# Side-chain swaps in a minibinder against SsgB

The target was the sporulation-specific cell division protein SsgB from Streptomyces.

Target sequence: MHYHVDQTLHMELVLPSGKRLAVPTRLHYATQDPFAAIIVFQTGTVHQVSWALARDTLTEGLNRPTGQGNVHVWPVGSGPDAELNLALSSPHGTAWLTAPLPVVAQWLGRTYHLVPAGQEVSGLDMDAELSRLLDGAA

Starting binder: SFFFFSFSGSDSAAELIVIVAYDYLGEFDDDDLDFAISIAKRLAEDNPEYKEELDAVIAELERQAEENKRRKKQ

The predicted pose of the binder on its target:
């Protein structure tokens, strides 16, 4: 059985000028990929863009600057106005986004209620075995 | 990704900047447009299968940059 935990929110893309543009966003977590958090940006046009981040990296970023590879995550401020910052580097550019930290934290809490930290392998093994049996070796 | 450009996950940052610049043309000032145009041109060079689509996006971004110049000169 596959389950999802989703949350919509507005993130802000921070431009080199310092201008911030609202980006409608959906946070997505699924039991069939239990190590990953999926961030889905921009749904106002025919385009949307997805980032896959390690759930644990995103969670660590709520408390302290962290990063893995081309992803950096860090908190700014405290309380209800705290922001979570994300910087994603690619060969052709770097994107800097902010999100309301309490909203991200609440969503992550819901994902950990569904699949606790340290139990991702148990869920993955079951989903992978079922998928293999249903889809064959493809 | 399932979007028009279908870049790898490692290029999703560049794709996001270009798409947002295209969707919000009037919200980008000159420096931000230059930033987005530079990224789009590099993507087009490295992804020839998307060159026609990216060139169309580049043309729209450059049109907006020229419009912004005209407004500043009034």
């Amino acid at each position: 059985m596959h389950y999802h935990v989703d949350q919509t929110l507005h993130m802000e893309l921070v431009l080199p000028s310092g201008k911030r543009l609202a980006v409608p966003t959906r946070l997505h977590y699924a039991t069939q990929d239990p190590f990953a958090a999926i961030i889905v940006f921009q749904t106002g046009t025919v385009h949307q863009v997805s980032w896959a981040l390690a759930r644990d990296t995103l969670t660590e970023g709520l408390n302290r600057p962290t990063g893995q590879g081309n992803v950096h995550v860090w908190p700014v401020g405290s309380g209800p106005d705290a922001e979570l910052n994300l910087a994603l580097s690619s060969p052709h550019g770097t994107a800097w986004l902010t999100a309301p930290l309490p909203v991200v934290a609440q969503w992550l809490g819901r994902t950990y209620h569904l699949v606790p930290a340290g139990q991702e392998v148990s869920g993955l093994d079951m989903d992978a075995e079922l998928s293999r049996l249903l889809d064959g070796a493809a | 990704s399932f979007f028009f450009f279908s870049f790898s996950g490692s290029d999703s940052a560049a794709e996001l900047i270009v798409i947002v610049a295209y969707d919000y043309l009037g919200e980008f000032d000159d420096d931000d447009l230059d930033f987005a145009i530079s990224i789009a041109k590099r993507l087009a060079e490295d992804n020839p299968e998307y060159k026609e689509e990216l060139d169309a996006v580049i043309a729209e971004l450059e049109r907006q940059a020229e419009e912004n110049k005209r407004r500043k000169k009034q």

Nothing was measured experimentally; all structures and effects on binding were model predictions.

1. D11F and L61M gave a predicted loss against the starting binder, which served as the reference. Binder loop residue D11 had hydrogen-bonded to target H92, whereas phenylalanine found no steady partner. Position 61, in helix 3, had none before or after. The missing bond was a plausible cause, although the swaps were not separated.

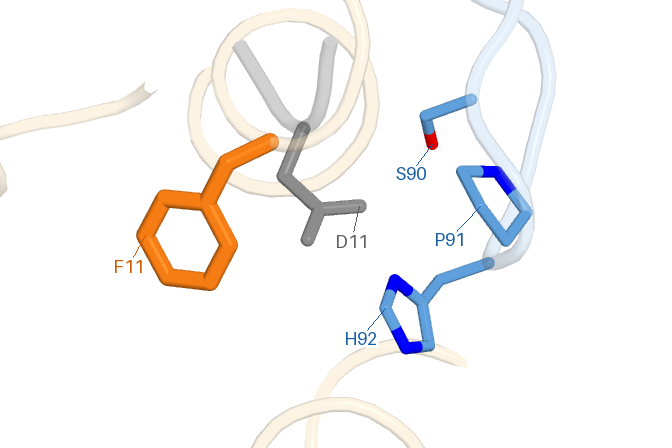
D11F near target S90, P91 and H92, with the old side chain gray, the new one orange and target residues blue. Throughout, dashed lines are the polar contacts of just the one model drawn; the text counts only contacts that most of the models share.

2. L16G with D23Q was computed to be strongly unfavorable. In binder helix 1, L16 had rested against target F41, W51 and L97, and D23 had hydrogen-bonded to target Q42. The variant could not be placed reliably. Glycine probably emptied a hydrophobic site and loosened the helix, though D23Q may have contributed.

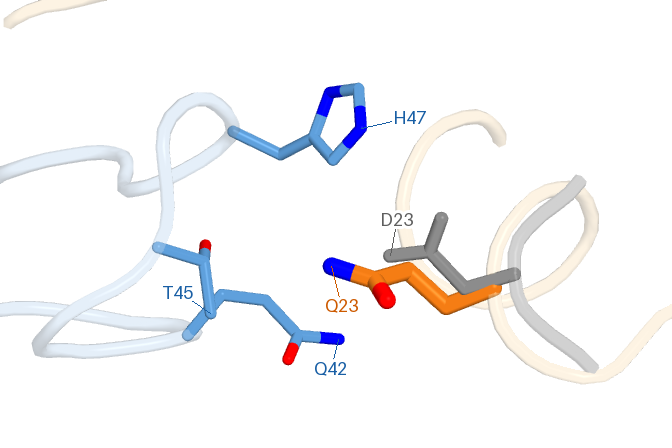
D23Q beside target Q42, T45 and H47.

3. The predicted effect of A13Y and D46R was negative. Tyrosine kept alanine's contacts with target L88 and A95 and also reached S90, G93 and T94. In binder helix 2, however, R46 lost aspartate's hydrogen bond to target H92, and binder L43 lost contact with that histidine. Broader packing apparently did not compensate.

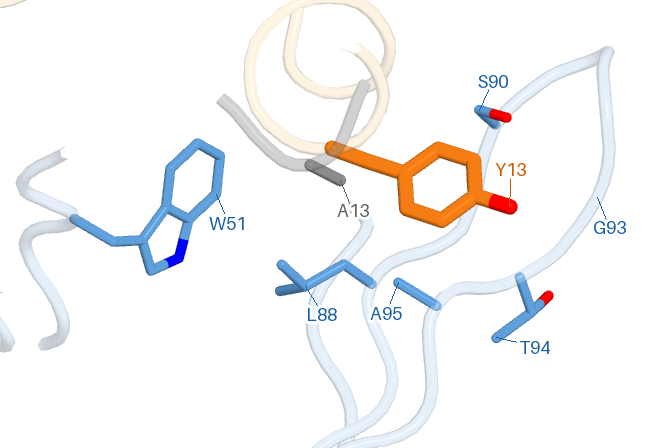
A13Y among target W51, L88, S90, G93, T94 and A95.

4. S12Q and A13L were expected to reduce affinity. The small original residues, early in helix 1, had sat against the target, S12 on W51 and A13 on L88 and A95. Larger side chains may have crowded this close approach, but no dependable complex emerged to show it.

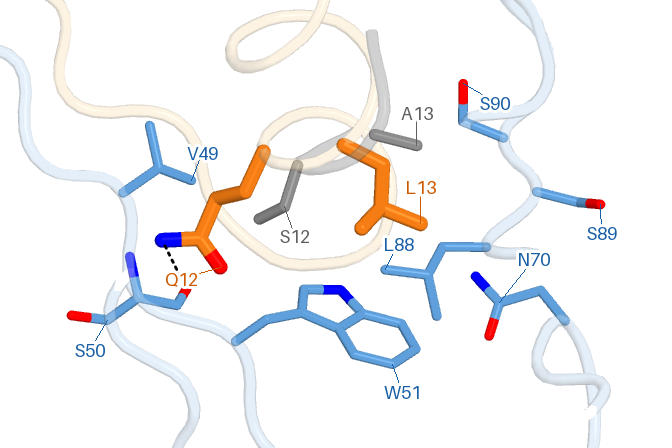
S12Q and A13L with target residues including W51, L88 and S90.

5. Combining I17L with V20F produced a predicted loss. In helix 1, I17 had touched target A95, and V20 target L13. The new binding geometry was uncertain. Since both replacements were hydrophobic, shape or size may have mattered at one or both sites.

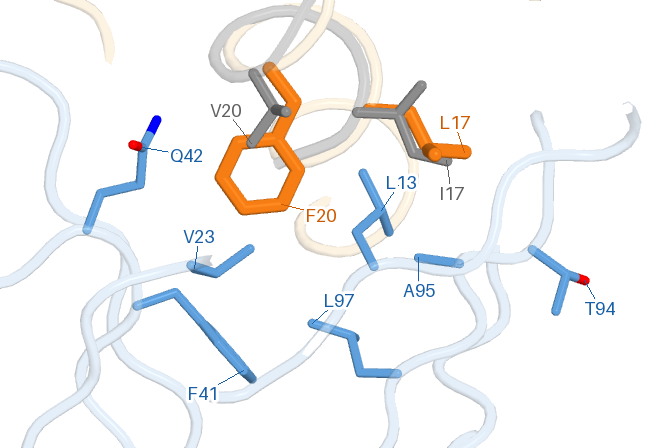
I17L and V20F with target residues including L13, F41 and A95.

6. For F35L and D46E, the predicted effect was strongly negative. Both changed helix 2, where F35 had lain against target P16 and D46 had hydrogen-bonded to target H92. Aromatic rings pack well on proline, and a longer acid can misplace a hydrogen bond, but the variant's pose was too uncertain to confirm either explanation.

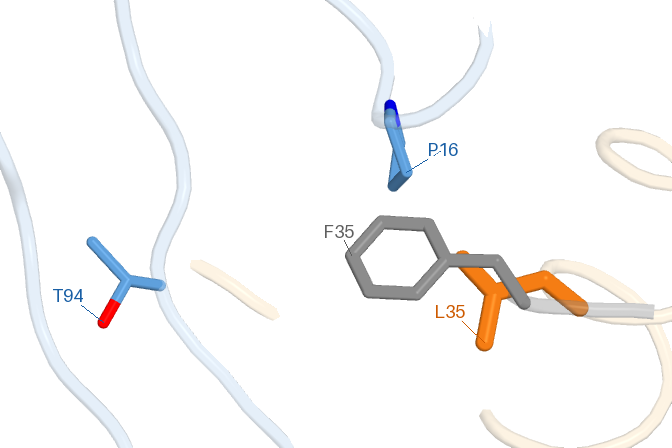
F35L near target P16 and T94.

7. F35A, again with D46E, was computed to be unfavorable. The same contacts with target P16 and H92 were at stake, and the binder's placement was unresolved. Alanine cost less than leucine had alongside D46E, so lost bulk at position 35 could not alone explain the results.

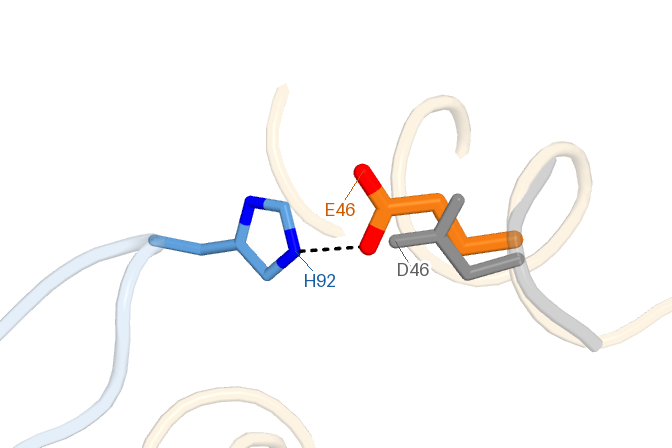
D46E beside target H92.

8. D32V and R42H brought a large predicted loss. Binder D32 had touched target L15 and hydrogen-bonded to the side chain and backbone of target S17, while binder R42 had bonded to the target H92 backbone. No trustworthy pose resulted. Valine's lack of a polar group and histidine's shorter reach may have loosened helix 2.

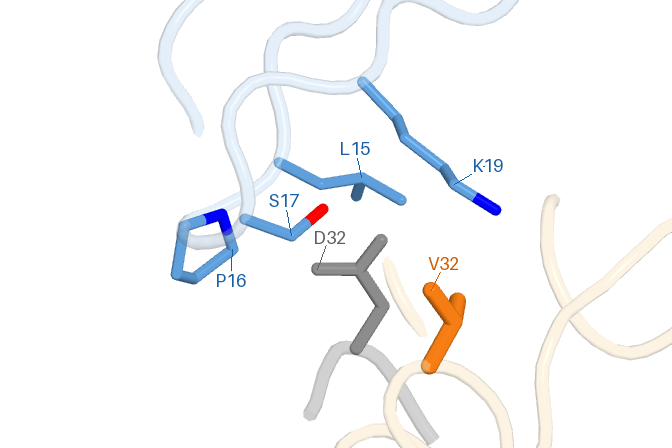
D32V near target L15, P16, S17 and K19.

9. L16I with F35D was expected to reduce affinity sharply. Isoleucine branches nearer the backbone than leucine and may have fitted poorly against target F41, W51 and L97. Aspartate put a charge where a ring had covered target P16. Without a reliable structure, both explanations remained tentative.

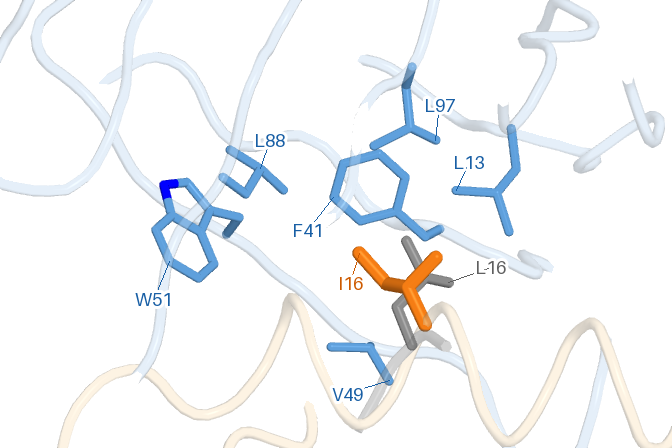
L16I among target L13, F41, V49, W51, L88 and L97.

10. D11R and E27Y had a negative predicted effect. They removed the binder acids that had formed a hydrogen bond with target H92 and a salt bridge with target K19, respectively. Neither replacement offered a negative charge, a possible cause, although the new contacts could not be established.

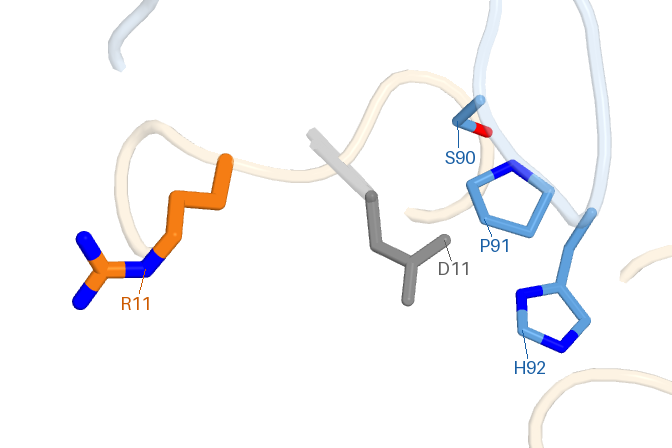
D11R near target S90, P91 and H92, with the variant laid onto the earlier design's pose.

11. S12Y plus D32E was computed to be highly unfavorable. Tyrosine added bulk where serine had met target W51, and glutamate lengthened the acid that had bonded to target S17. The binder had no well-defined position, so crowding and mismatched reach were only possibilities.

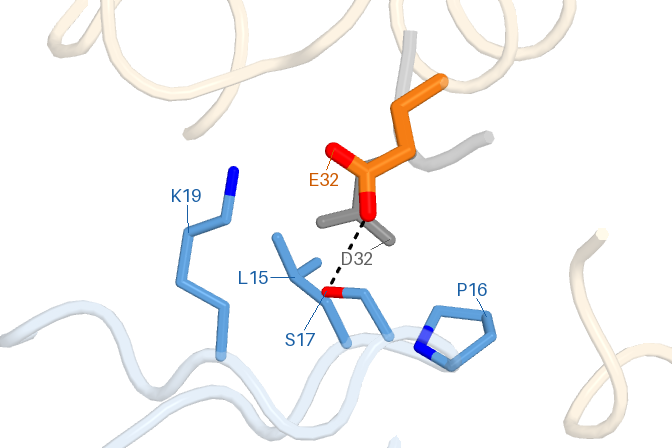
D32E beside target L15, P16, S17 and K19.

12. A14H and R42Q led to a large predicted loss. Both original binder residues had contacted target H92, from different helices. A bulkier residue at 14 or a shorter, neutral one at 42 could have disturbed this arrangement, but the modelled complex was too doubtful to tell.

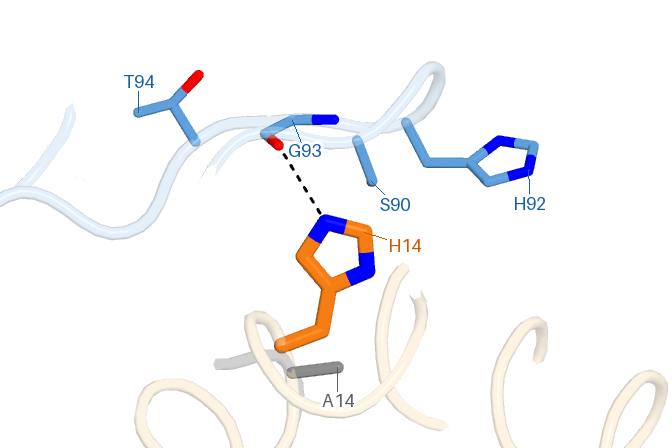
A14H near target S90, H92, G93 and T94.

13. With D23L and E27S, the predicted effect was strongly negative. Leucine could not reproduce aspartate's hydrogen bond to target Q42, nor serine glutamate's salt bridge to target K19. Losing these polar links from helix 1 may explain why no convincing pose was found.

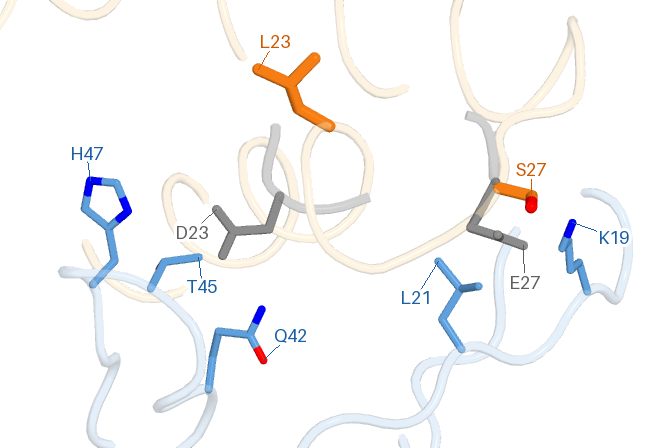
D23L and E27S near target K19, L21, Q42 and H47, with the variant overlaid on the earlier design's pose.

14. Pairing L16I with D23L was expected to reduce affinity greatly. The swaps altered both the packing against target F41, W51 and L97 and the partner of target Q42, and the resulting interface was unresolved. Each had appeared in another large predicted loss, but never alone. The starting binder remained the reference.

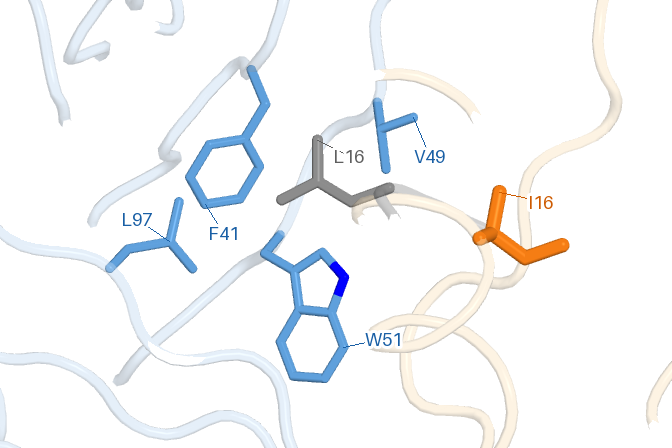
L16I facing target F41, V49, W51 and L97.

15. I19F and D31E gave a large predicted gain. In helix 1, F19 kept isoleucine's contact with target H47, possibly with better ring-to-ring packing. In helix 2, the longer E31 reached target P16, whereas D31 had lacked a steady partner. Elsewhere, binder A13 gained contact with target S89 and a backbone hydrogen bond to target S90, binder V20 met target Q42, and binder E15 left target V49. Neither swap could be credited alone, and both entered the new reference.

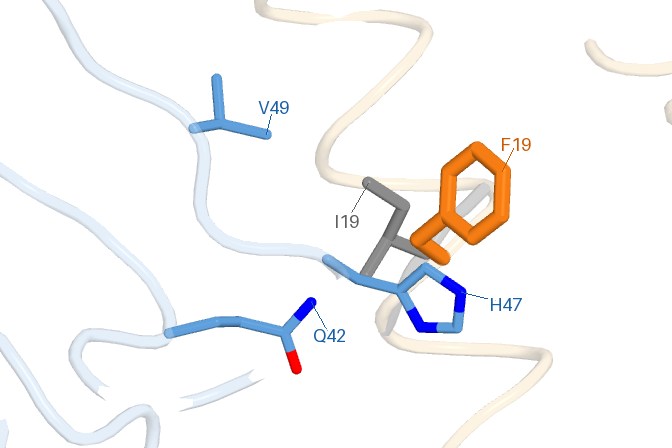
I19F beside target Q42, H47 and V49.

16. Adding F2L and D11Y was computed to be unfavorable. Binder F2 had only grazed target Q48, but D11 in this reference hydrogen-bonded to target S90 and H92 and lay against P91. Neither replacement held a steady contact, and the backbones of binder A13 and A14 lost their bonds to target S90. Disruption of this network probably outweighed a new contact between binder I39 and target H92. The swaps were dropped.

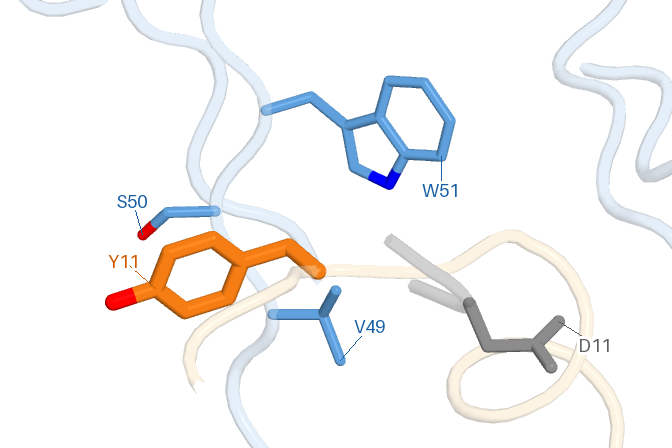
D11Y with target V49, S50 and W51, the old binder being laid onto the new pose.

17. F2M and L25M were expected to enhance affinity. Binder loop residue M2 brushed target V46 and H47 instead of Q48, while position 25 in helix 1 had no steady target contact before or after. Binder F19 gained contact with target V49, and binder E27 lost its salt bridge to target K19. These changes did not clearly explain the result. Both swaps were kept.

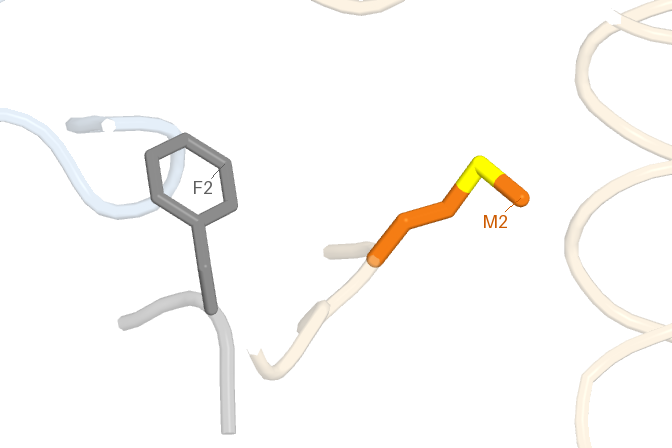
F2M with the old binder laid onto the new pose and no target residue close enough to draw.

Design 17 was the best overall. It carried F2M, I19F, L25M and D31E, with a confidently modelled interface and a large predicted gain over the start.

Final binder: SMFFFSFSGSDSAAELIVFVAYDYMGEFDDEDLDFAISIAKRLAEDNPEYKEELDAVIAELERQAEENKRRKKQ

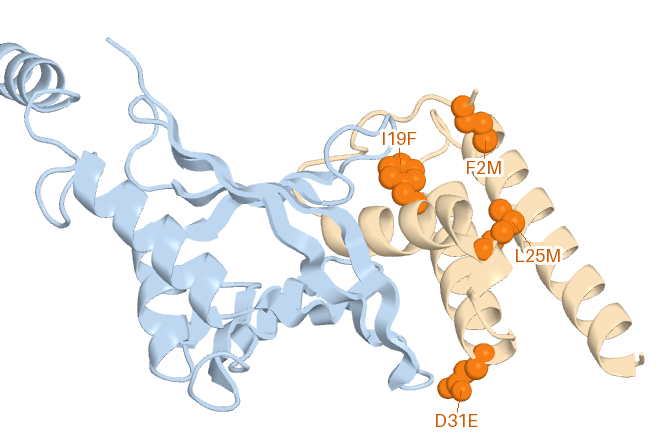
The final complex, with the target pale blue, the binder pale orange and side chains that differ from the start as orange spheres.

The predictions favored a binder whose first helix laid a largely hydrophobic face on the SsgB strands. Small residues at 12 to 14 allowed close approach to target W51, L88 and S90. Binder L16, I17 and V20 supplied aliphatic packing on target F41, L97, A95 and L13, and binder Y24 and F28 covered target L21. The best design also set aromatic F19 against target H47 and V49, and aromatic F35 with the long acid E31 against target P16.

Around this core, the predictions favored short acids: binder D11 for target S90 and H92, D23 for target Q42 and H47, D32 for target S17, and D46, alongside binder R42, for target H92. The salt bridge to target K19 appeared dispensable. Because all swaps came in pairs, individual preferences remained inferences, but the predictions argued against bulk at 11 to 14, reshaping the aliphatic core, replacing F35 or R42, and lengthening or removing the hydrogen-bonding aspartates.